A nanobody against an anti-sigma factor antagonist from Amycolatopsis

The surface covered by the binder combined a largely hydrophobic patch, formed by helices and a neighbouring loop, with acidic and basic residues at its margins. It belonged to an anti-sigma factor antagonist from Amycolatopsis, and the binder was a nanobody of 113 residues. All structures and binding outcomes here were computed, and none was checked by experiment.

Target sequence: MATAETGFSLTVSDGARVVVTGELDLVTSPKLQEALAELVEAGTPAIEADLTGVTFFDSSALNVLLQTQKLVGEREVTLTISPSRQVRRVIDLTGVAEQFTLA

Starting nanobody sequence: QVQLQESGGGLVQAGGSLRLSCAASGNTSSILVIGWYRQAPGKEREFVAAISSVGITDYADSVKGRFTISRDNAKNTVYLQMNSLKPEDTAVYYCASDGERYWGQGTQVTVSS

Predicted structure:
């Protein structure tokens, strides 16, 4: 799934991998939330969030990842996040890196 | 949208100090990280220091022990205290936020020997 908005792209592959390119902000983070929640509800045992192409990452995006991590923890589902440099810096400097499995 | 404005640059002798300020305005409640970057003539822009909304900091190896980043939440302002300045610290210093999306216009720091 991709949008016509400036460089943002989200695709789901193999029913288990969400690939995001571009900016995650208040407008686009709900699309990530929806994609990840759908995979959790479907019972996908190992979910990958490939954020290596993410160039902007704010509090709305971080909240999506935190909420998803809480949801997978309740369901015997795993979430692995592949961060870009920008995403990794935010995760590290907000003190929540230990809550995630980072590839 | 976020606007960033740097101030505090100037000319200083080696061994001296400067304090840079980065004032943030606009929709600042979503900002998690503000950082300082610098670019010397003929070089690529490089990371200097960053601070998060919860106060965790990071520094480039080249400035550890000499530079201190801090923030004043009441003023939405981030500071870079630069001590023991060296000629190789000469650069345009930029502040940036949230994965380098928002940038200030830059402030020149020149360290003479």
């Amino acid at each position: 799934m991709a949008t016509a908005e400036t460089g943002f792209s989200l695709t789901v592959s193999d029913g288990a991998r969400v690939v995001v390119t571009g900016e995650l902000d208040l407008v686009t983070s709900p699309k990530l939330q929806e994609a990840l929640a759908e995979l959790v509800e479907a019972g996908t045992p190992a979910i990958e969030a490939d954020l290596t192409g993410v160039t902007f990452f704010d509090s709305s995006a971080l909240n999506v990842l935190l909420q998803t991590q809480k949801l997978v923890g309740e369901r015997e589902v795993t979430l692995t996040i592949s961060p870009s440099r920008q995403v990794r810096r935010v995760i590290d400097l907000t003190g929540v890196a230990e809550q995630f499995t980072l590839a | 949208q976020v606007q960033l404005q740097e101030s505090g640059g100037g000319l200083v002798q080696a061994g001296g100090s400067l304090r840079l300020s980065c004032a943030a305005s606009g929709n600042t409640s979503s900002i998690l990280v503000i950082g300082w970057y610098r670019q010397a003539p003929g070089k690529e822009r490089e990371f200097v220091a960053a601070i998060s909304s919860v106060g965790i900091t990071d520094y480039a190896d080249s400035v550890k022990g000499r530079f201190t980043i801090s923030r004043d939440n009441a003023k939405n302002t981030v500071y870079l205290q630069m001590n023991s300045l060296k000629p190789e610290d000469t650069a345009v210093y930029y502040c940036a936020s949230d994965g380098e999306r928002y940038w200030g216009q830059g402030t020149q720091v020149t360290v003479s020997s």

Residues are numbered sequentially along each chain, not by an antibody scheme. At the start, the nanobody's CDR1 lay against target D58, S59, L62, V90 and T94. CDR2 covered target L93 and T94, framework F47 rested on target R89, and CDR3 reached target E23, D25, F56 and R85. Each mutant carried one mutation in the nanobody and was compared with the reference, meaning the best design up to that point.

With D98->Q in place in CDR3, predicted binding rose. The aspartate had only rested against target F56, whereas the glutamine hydrogen-bonded to the backbone of target F57 and packed on V90. A longer, neutral side chain that can donate a hydrogen bond probably suited this partly hydrophobic spot better than a carboxylate. Binder E100 lost its salt bridge with target R85, but the mutant still became the reference.

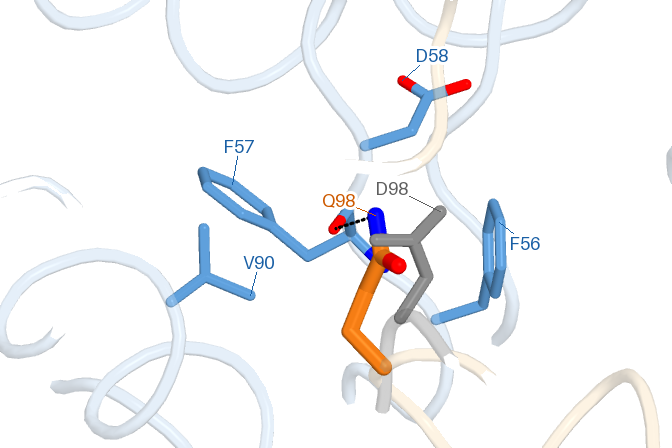
D98->Q is shown with the old side chain in gray, the new one in orange and target F56, F57, D58 and V90 in blue. In every panel, a dashed line is a polar contact in that particular model; the text counts only contacts that most of the models share.

In the Q98->R variant, predicted recognition of the target was far poorer. The glutamine's hold on target F57 and V90 gave way to a complex with no reliable pose. Arginine may have been too long for the space, and its charge unwelcome near target R89. Q98 stayed.

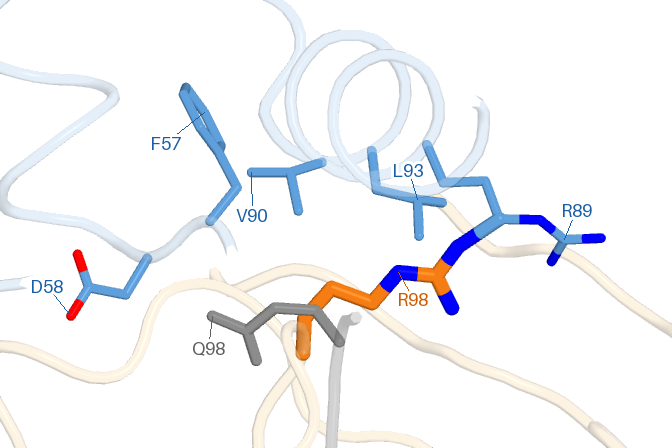
Q98->R is shown near target F57, D58, R89, V90 and L93.

I56->V, in CDR2, appeared detrimental to modelled binding. Valine is one methyl group smaller than isoleucine, yet both packed on target L93, so the contacts did not account for the decline. The reference kept I56.

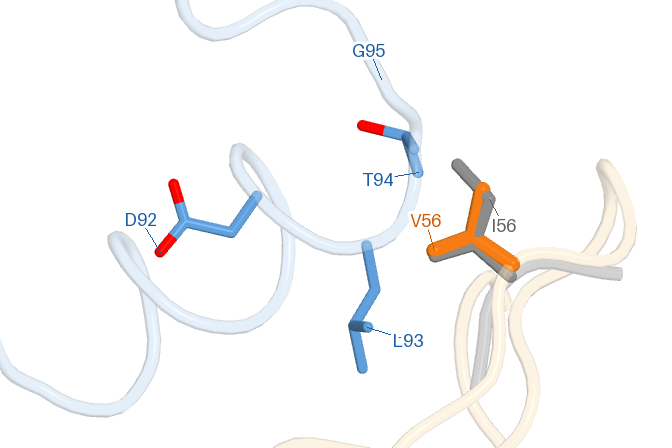
I56->V is shown beside target D92, L93, T94 and G95.

For predicted binding to the target, T28->I in CDR1 was strongly detrimental. The threonine had made no lasting contact with the target, but with isoleucine the complex could not be placed with confidence. No lost contact explained this, although an effect on the shape of CDR1 was possible. The mutation was dropped.

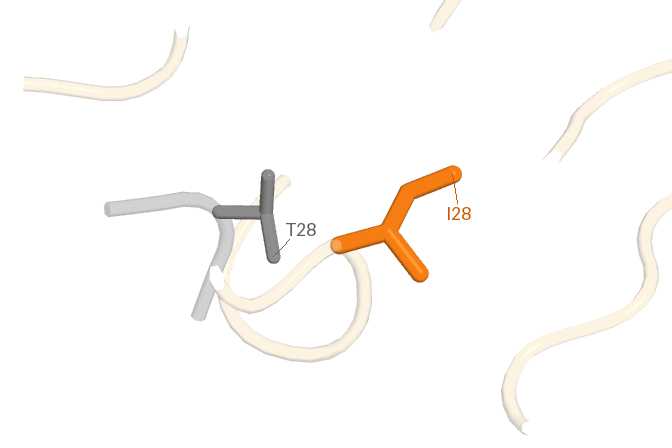
T28->I is shown, with no target residue close enough to be drawn.

With V33->Y in CDR1, computed binding fell. The valine had fitted against target V90 and L93, and the tyrosine mutant had no dependable pose. A large ring with a polar tip was probably a poor replacement for a compact side chain on these aliphatic residues. V33 was retained.

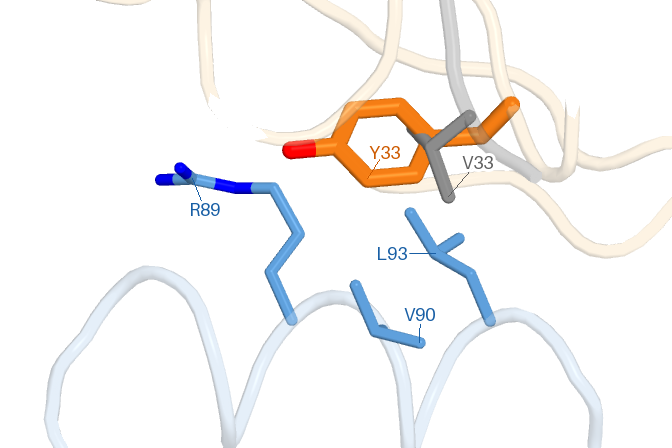
V33->Y is shown against target R89, V90 and L93.

In the L32->Y variant, also in CDR1, recognition of the target was predicted to be much poorer. The leucine had sat in the middle of the patch, touching target D58, S59, L62, V90 and T94. Tyrosine left the binding mode uncertain, which suggested a site closely fitted to leucine and unable to take a long, rigid ring. The reference was unchanged.

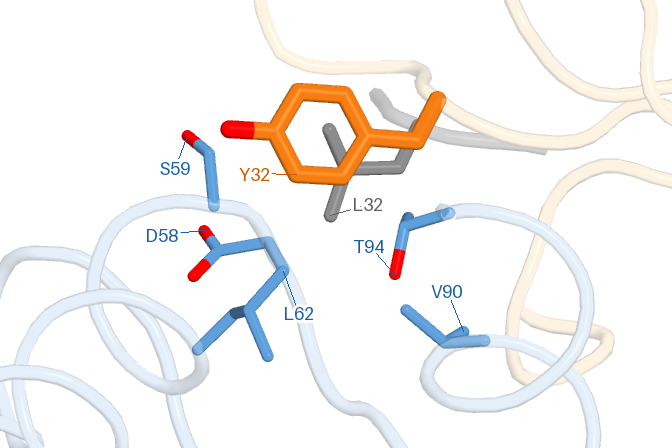
L32->Y is shown among target D58, S59, L62, V90 and T94.

R101->K, in CDR3, appeared highly beneficial to predicted binding. The arginine had packed on target E23 and F56 and formed salt bridges with E23 and D25. Lysine kept the packing and the bridge to E23 but gave up D25. Elsewhere, binder D58 gained a salt bridge with target R89, while binder Y37 lost its hydrogen bond to that residue. The slimmer cation may have let the nanobody seat itself better, though the contacts alone did not explain so large a gain. This mutant became the reference, carrying Q98 and K101.

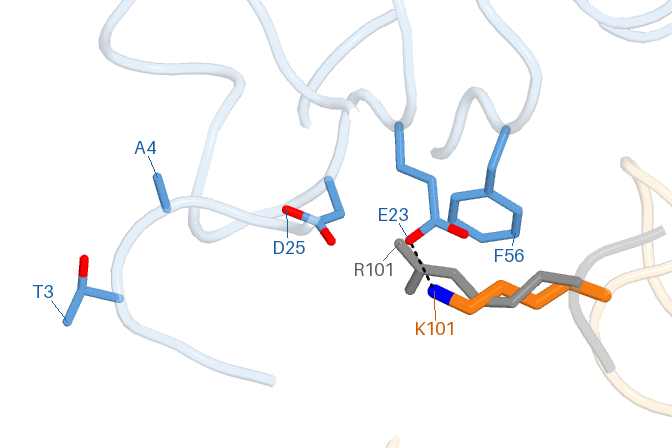
R101->K is shown near target E23, D25 and F56.

For binding to the target, L32->G was computed to be very detrimental. It removed the side chain that had lain among target D58, S59, L62, V90 and T94, and no convincing pose remained. Glycine presumably left the hydrophobic site empty and loosened the loop. Together with the tyrosine result, this pointed to a need for a nonpolar side chain of about leucine's size, and L32 stayed.

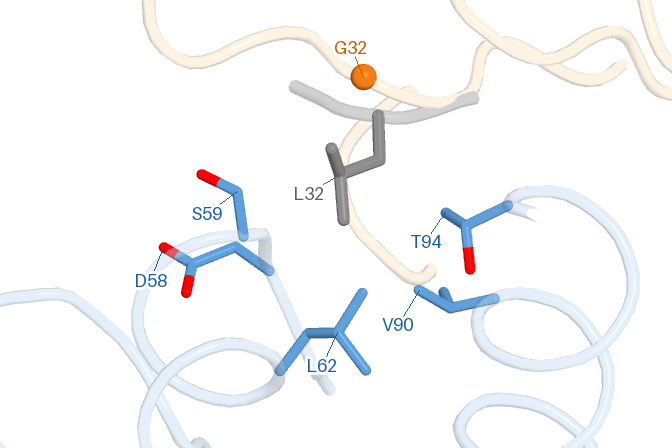
L32->G is shown with target D58, S59, L62, V90 and T94.

With S52->L in CDR2, predicted binding fell sharply. The serine had packed on target L93 and hydrogen-bonded to its backbone, near the end of a helix, where carbonyl groups often lack partners. The leucine mutant had no trustworthy pose. Leucine cannot make that side-chain bond and probably crowded the space as well, so the likely causes could not be separated. S52 was kept.

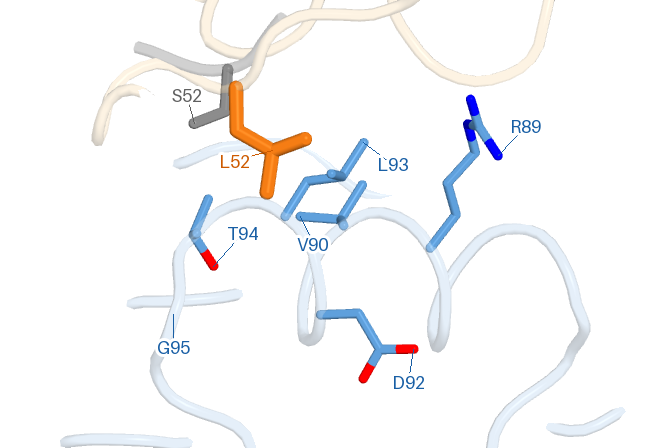
S52->L is shown with the variant laid onto the earlier design's pose, near target V90, D92, L93 and T94.

In the T57->Q variant, modelled recognition of the target was essentially intact. Both the old and new CDR2 side chains only grazed target L93, so this position seemed peripheral enough to accept either polar residue. With no clear gain, the reference kept T57.

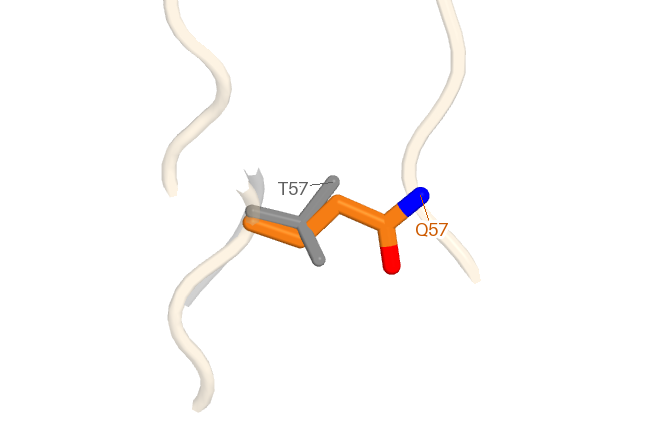
T57->Q is shown, with no target residue near enough to appear.

I56->V, now made in the reference containing K101, appeared strongly detrimental to predicted binding. As before, valine packed on target L93 just as isoleucine had, and the contacts offered no explanation. The direction matched the earlier result and the loss was larger, so the mutation was again set aside.

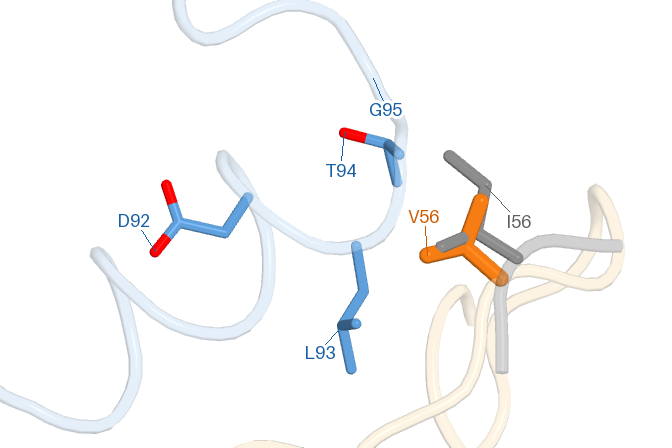
I56->V is shown next to target D92, L93, T94 and G95.

For expected binding to the target, S97->K at the base of CDR3 was severely detrimental. The serine had only brushed target F56, and the lysine mutant could not be positioned reliably. So slight a contact hardly explained the loss. A long, charged side chain may instead have disturbed the loop that presented binder Q98 and K101. S97 remained.

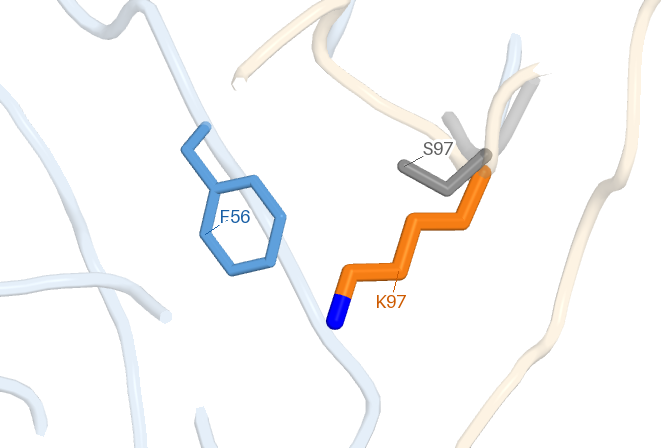
S97->K is shown beside target F56.

With Q98->N in place, computed binding dropped steeply. In this reference, the glutamine packed on target F56 and V90 and hydrogen-bonded to the backbone of F57. Asparagine kept only the F56 contact, and binder G99 lost its backbone hydrogen bond to target Q86. The same amide on a chain one methylene shorter apparently could not reach far enough, and the mutant was discarded.

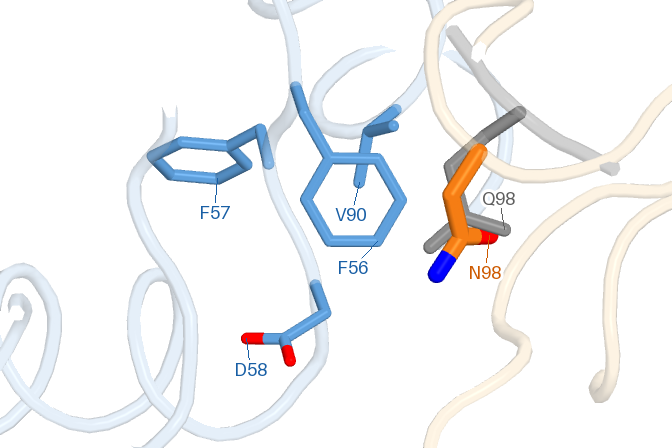
Q98->N is shown with target F56, F57, D58 and V90.

In the S30->G variant, predicted recognition of the target was better. The CDR1 serine had packed on target D58 and made a backbone-to-backbone hydrogen bond with target S59. Glycine gave up the packing but kept the bond, which needs no side chain. Its greater backbone freedom may have let the loop lie more comfortably against the target. This mutant became the reference, adding G30 to Q98 and K101.

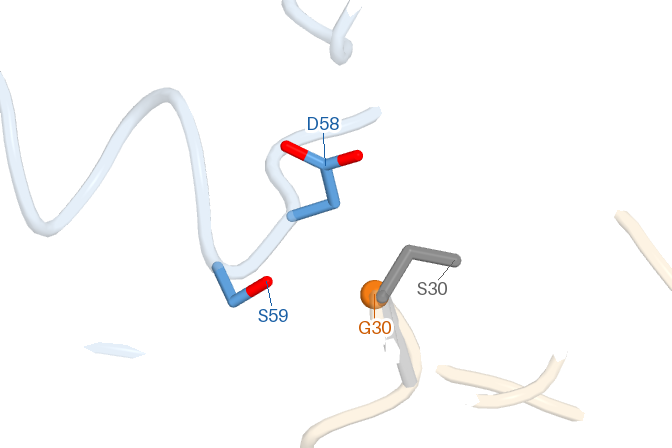
S30->G is shown next to target D58 and S59.

Q98->V appeared very detrimental to modelled binding. Valine still packed on target V90, but lost the glutamine's contact with F56 and its hydrogen bond to the F57 backbone. The backbone bonds from binder S29 to target S59 and from binder G99 to target Q86 also disappeared, as did the salt bridge between binder D58 and target R89. Binder Y37 regained its hydrogen bond to R89. These scattered changes suggested that the glutamine helped set the whole pose, which a short hydrophobic residue could not do. Q98 was retained.

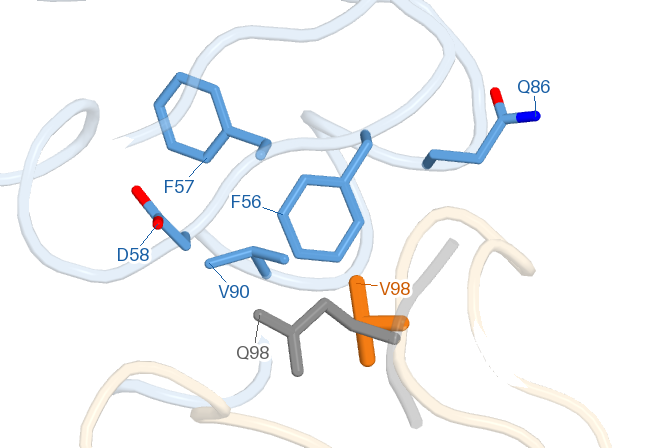
Q98->V is shown among target F56, F57, D58, Q86 and V90.

For predicted binding to the target, I56->G was roughly neutral. Glycine made only marginal contact with target L93, where isoleucine had packed, while binder S52 gained packing on target T94. A small adjustment of CDR2 may have offset the loss. Since removing the side chain was tolerated, reduced hydrophobic contact alone was an unlikely reason for the valine results. The reference kept I56.

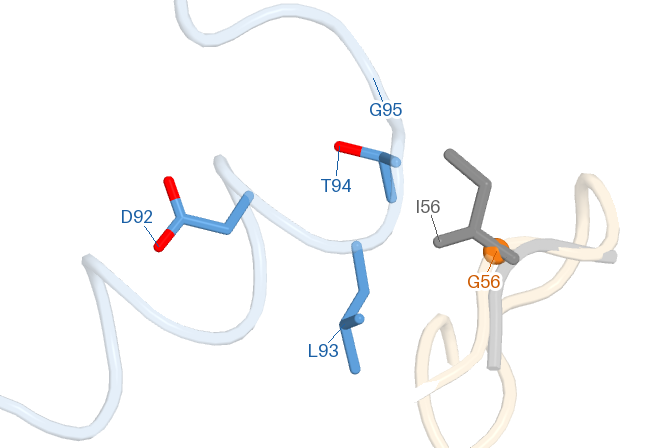
I56->G is shown beside target D92, L93, T94 and G95.

With Q98->N made in the reference containing G30, predicted binding again fell sharply. Asparagine touched only target F56, without the glutamine's V90 packing or F57 hydrogen bond. Binder S29 and G99 also lost their backbone bonds to target S59 and Q86, respectively. The repeat supported the inference that reach mattered here, and Q98 stayed.

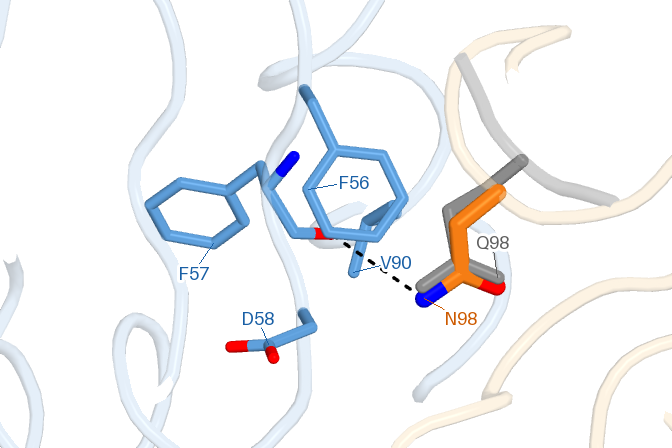
Q98->N is shown near target F56, F57, D58 and V90.

In the S29->G variant, computed recognition of the target was about the same. Serine and glycine at this CDR1 position both hydrogen-bonded to target S59 through their own backbone, so the side chain seemed to contribute little. The mutation was not carried forward.

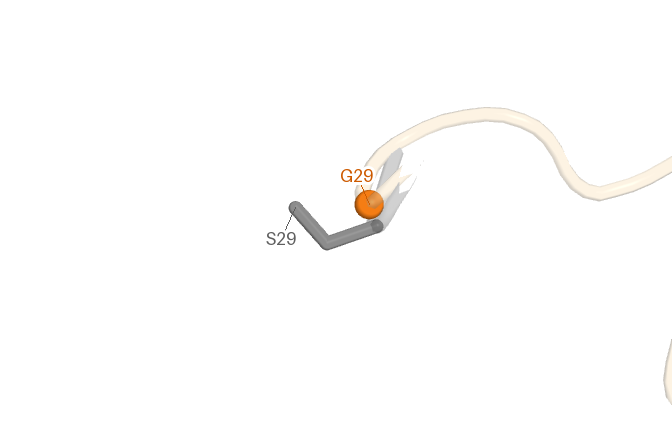
S29->G is shown, with no target residue close enough to be drawn.

The best design overall carried D98->Q, R101->K and S30->G. Its predicted binding was far better than that of the starting nanobody, and its interface was modelled with confidence.

Final nanobody sequence: QVQLQESGGGLVQAGGSLRLSCAASGNTSGILVIGWYRQAPGKEREFVAAISSVGITDYADSVKGRFTISRDNAKNTVYLQMNSLKPEDTAVYYCASQGEKYWGQGTQVTVSS

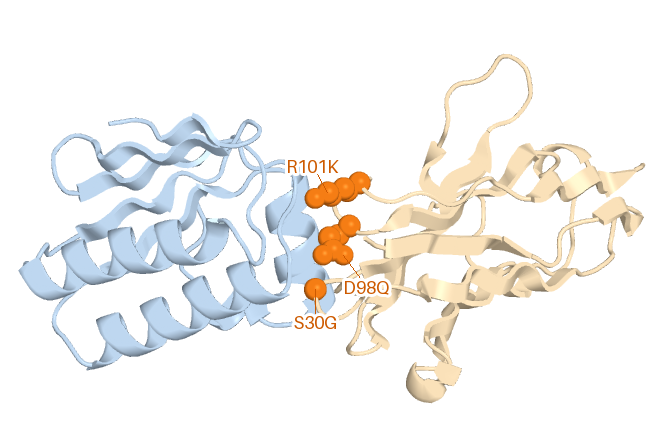
The whole final complex is shown with the target in pale blue, the binder in pale orange and the side chains that differ from the start as orange spheres.

The predictions favored a binder that covered target L62, V90, L93 and T94 with aliphatic side chains of moderate size, chiefly leucine at binder position 32 and valine at 33. They favored glutamine at binder position 98, neutral and long enough to bond to the target F57 backbone while packing on F56 and V90. Lysine was preferred to arginine at 101, facing target E23 and F56, and a small hydroxyl at 52 suited the target L93 backbone. CDR1 met target S59 through its backbone, with glycine preferred at 30. Binder F47 and D58 on target R89, V54 on T94, G99 on Q86 and Y102 on F56 completed the modelled interface, although those binder positions were never varied.

Binder positions 29, 56 and 57 showed some latitude, accepting glycine, glycine and glutamine respectively without a predicted gain. The predictions argued against tyrosine at 32 or 33, glycine at 32, leucine at 52, and aspartate, asparagine, valine or arginine at 98. They also disfavored valine at 56, isoleucine at 28 and lysine at 97, so neither a conservative swap nor a position with little target contact could be assumed safe.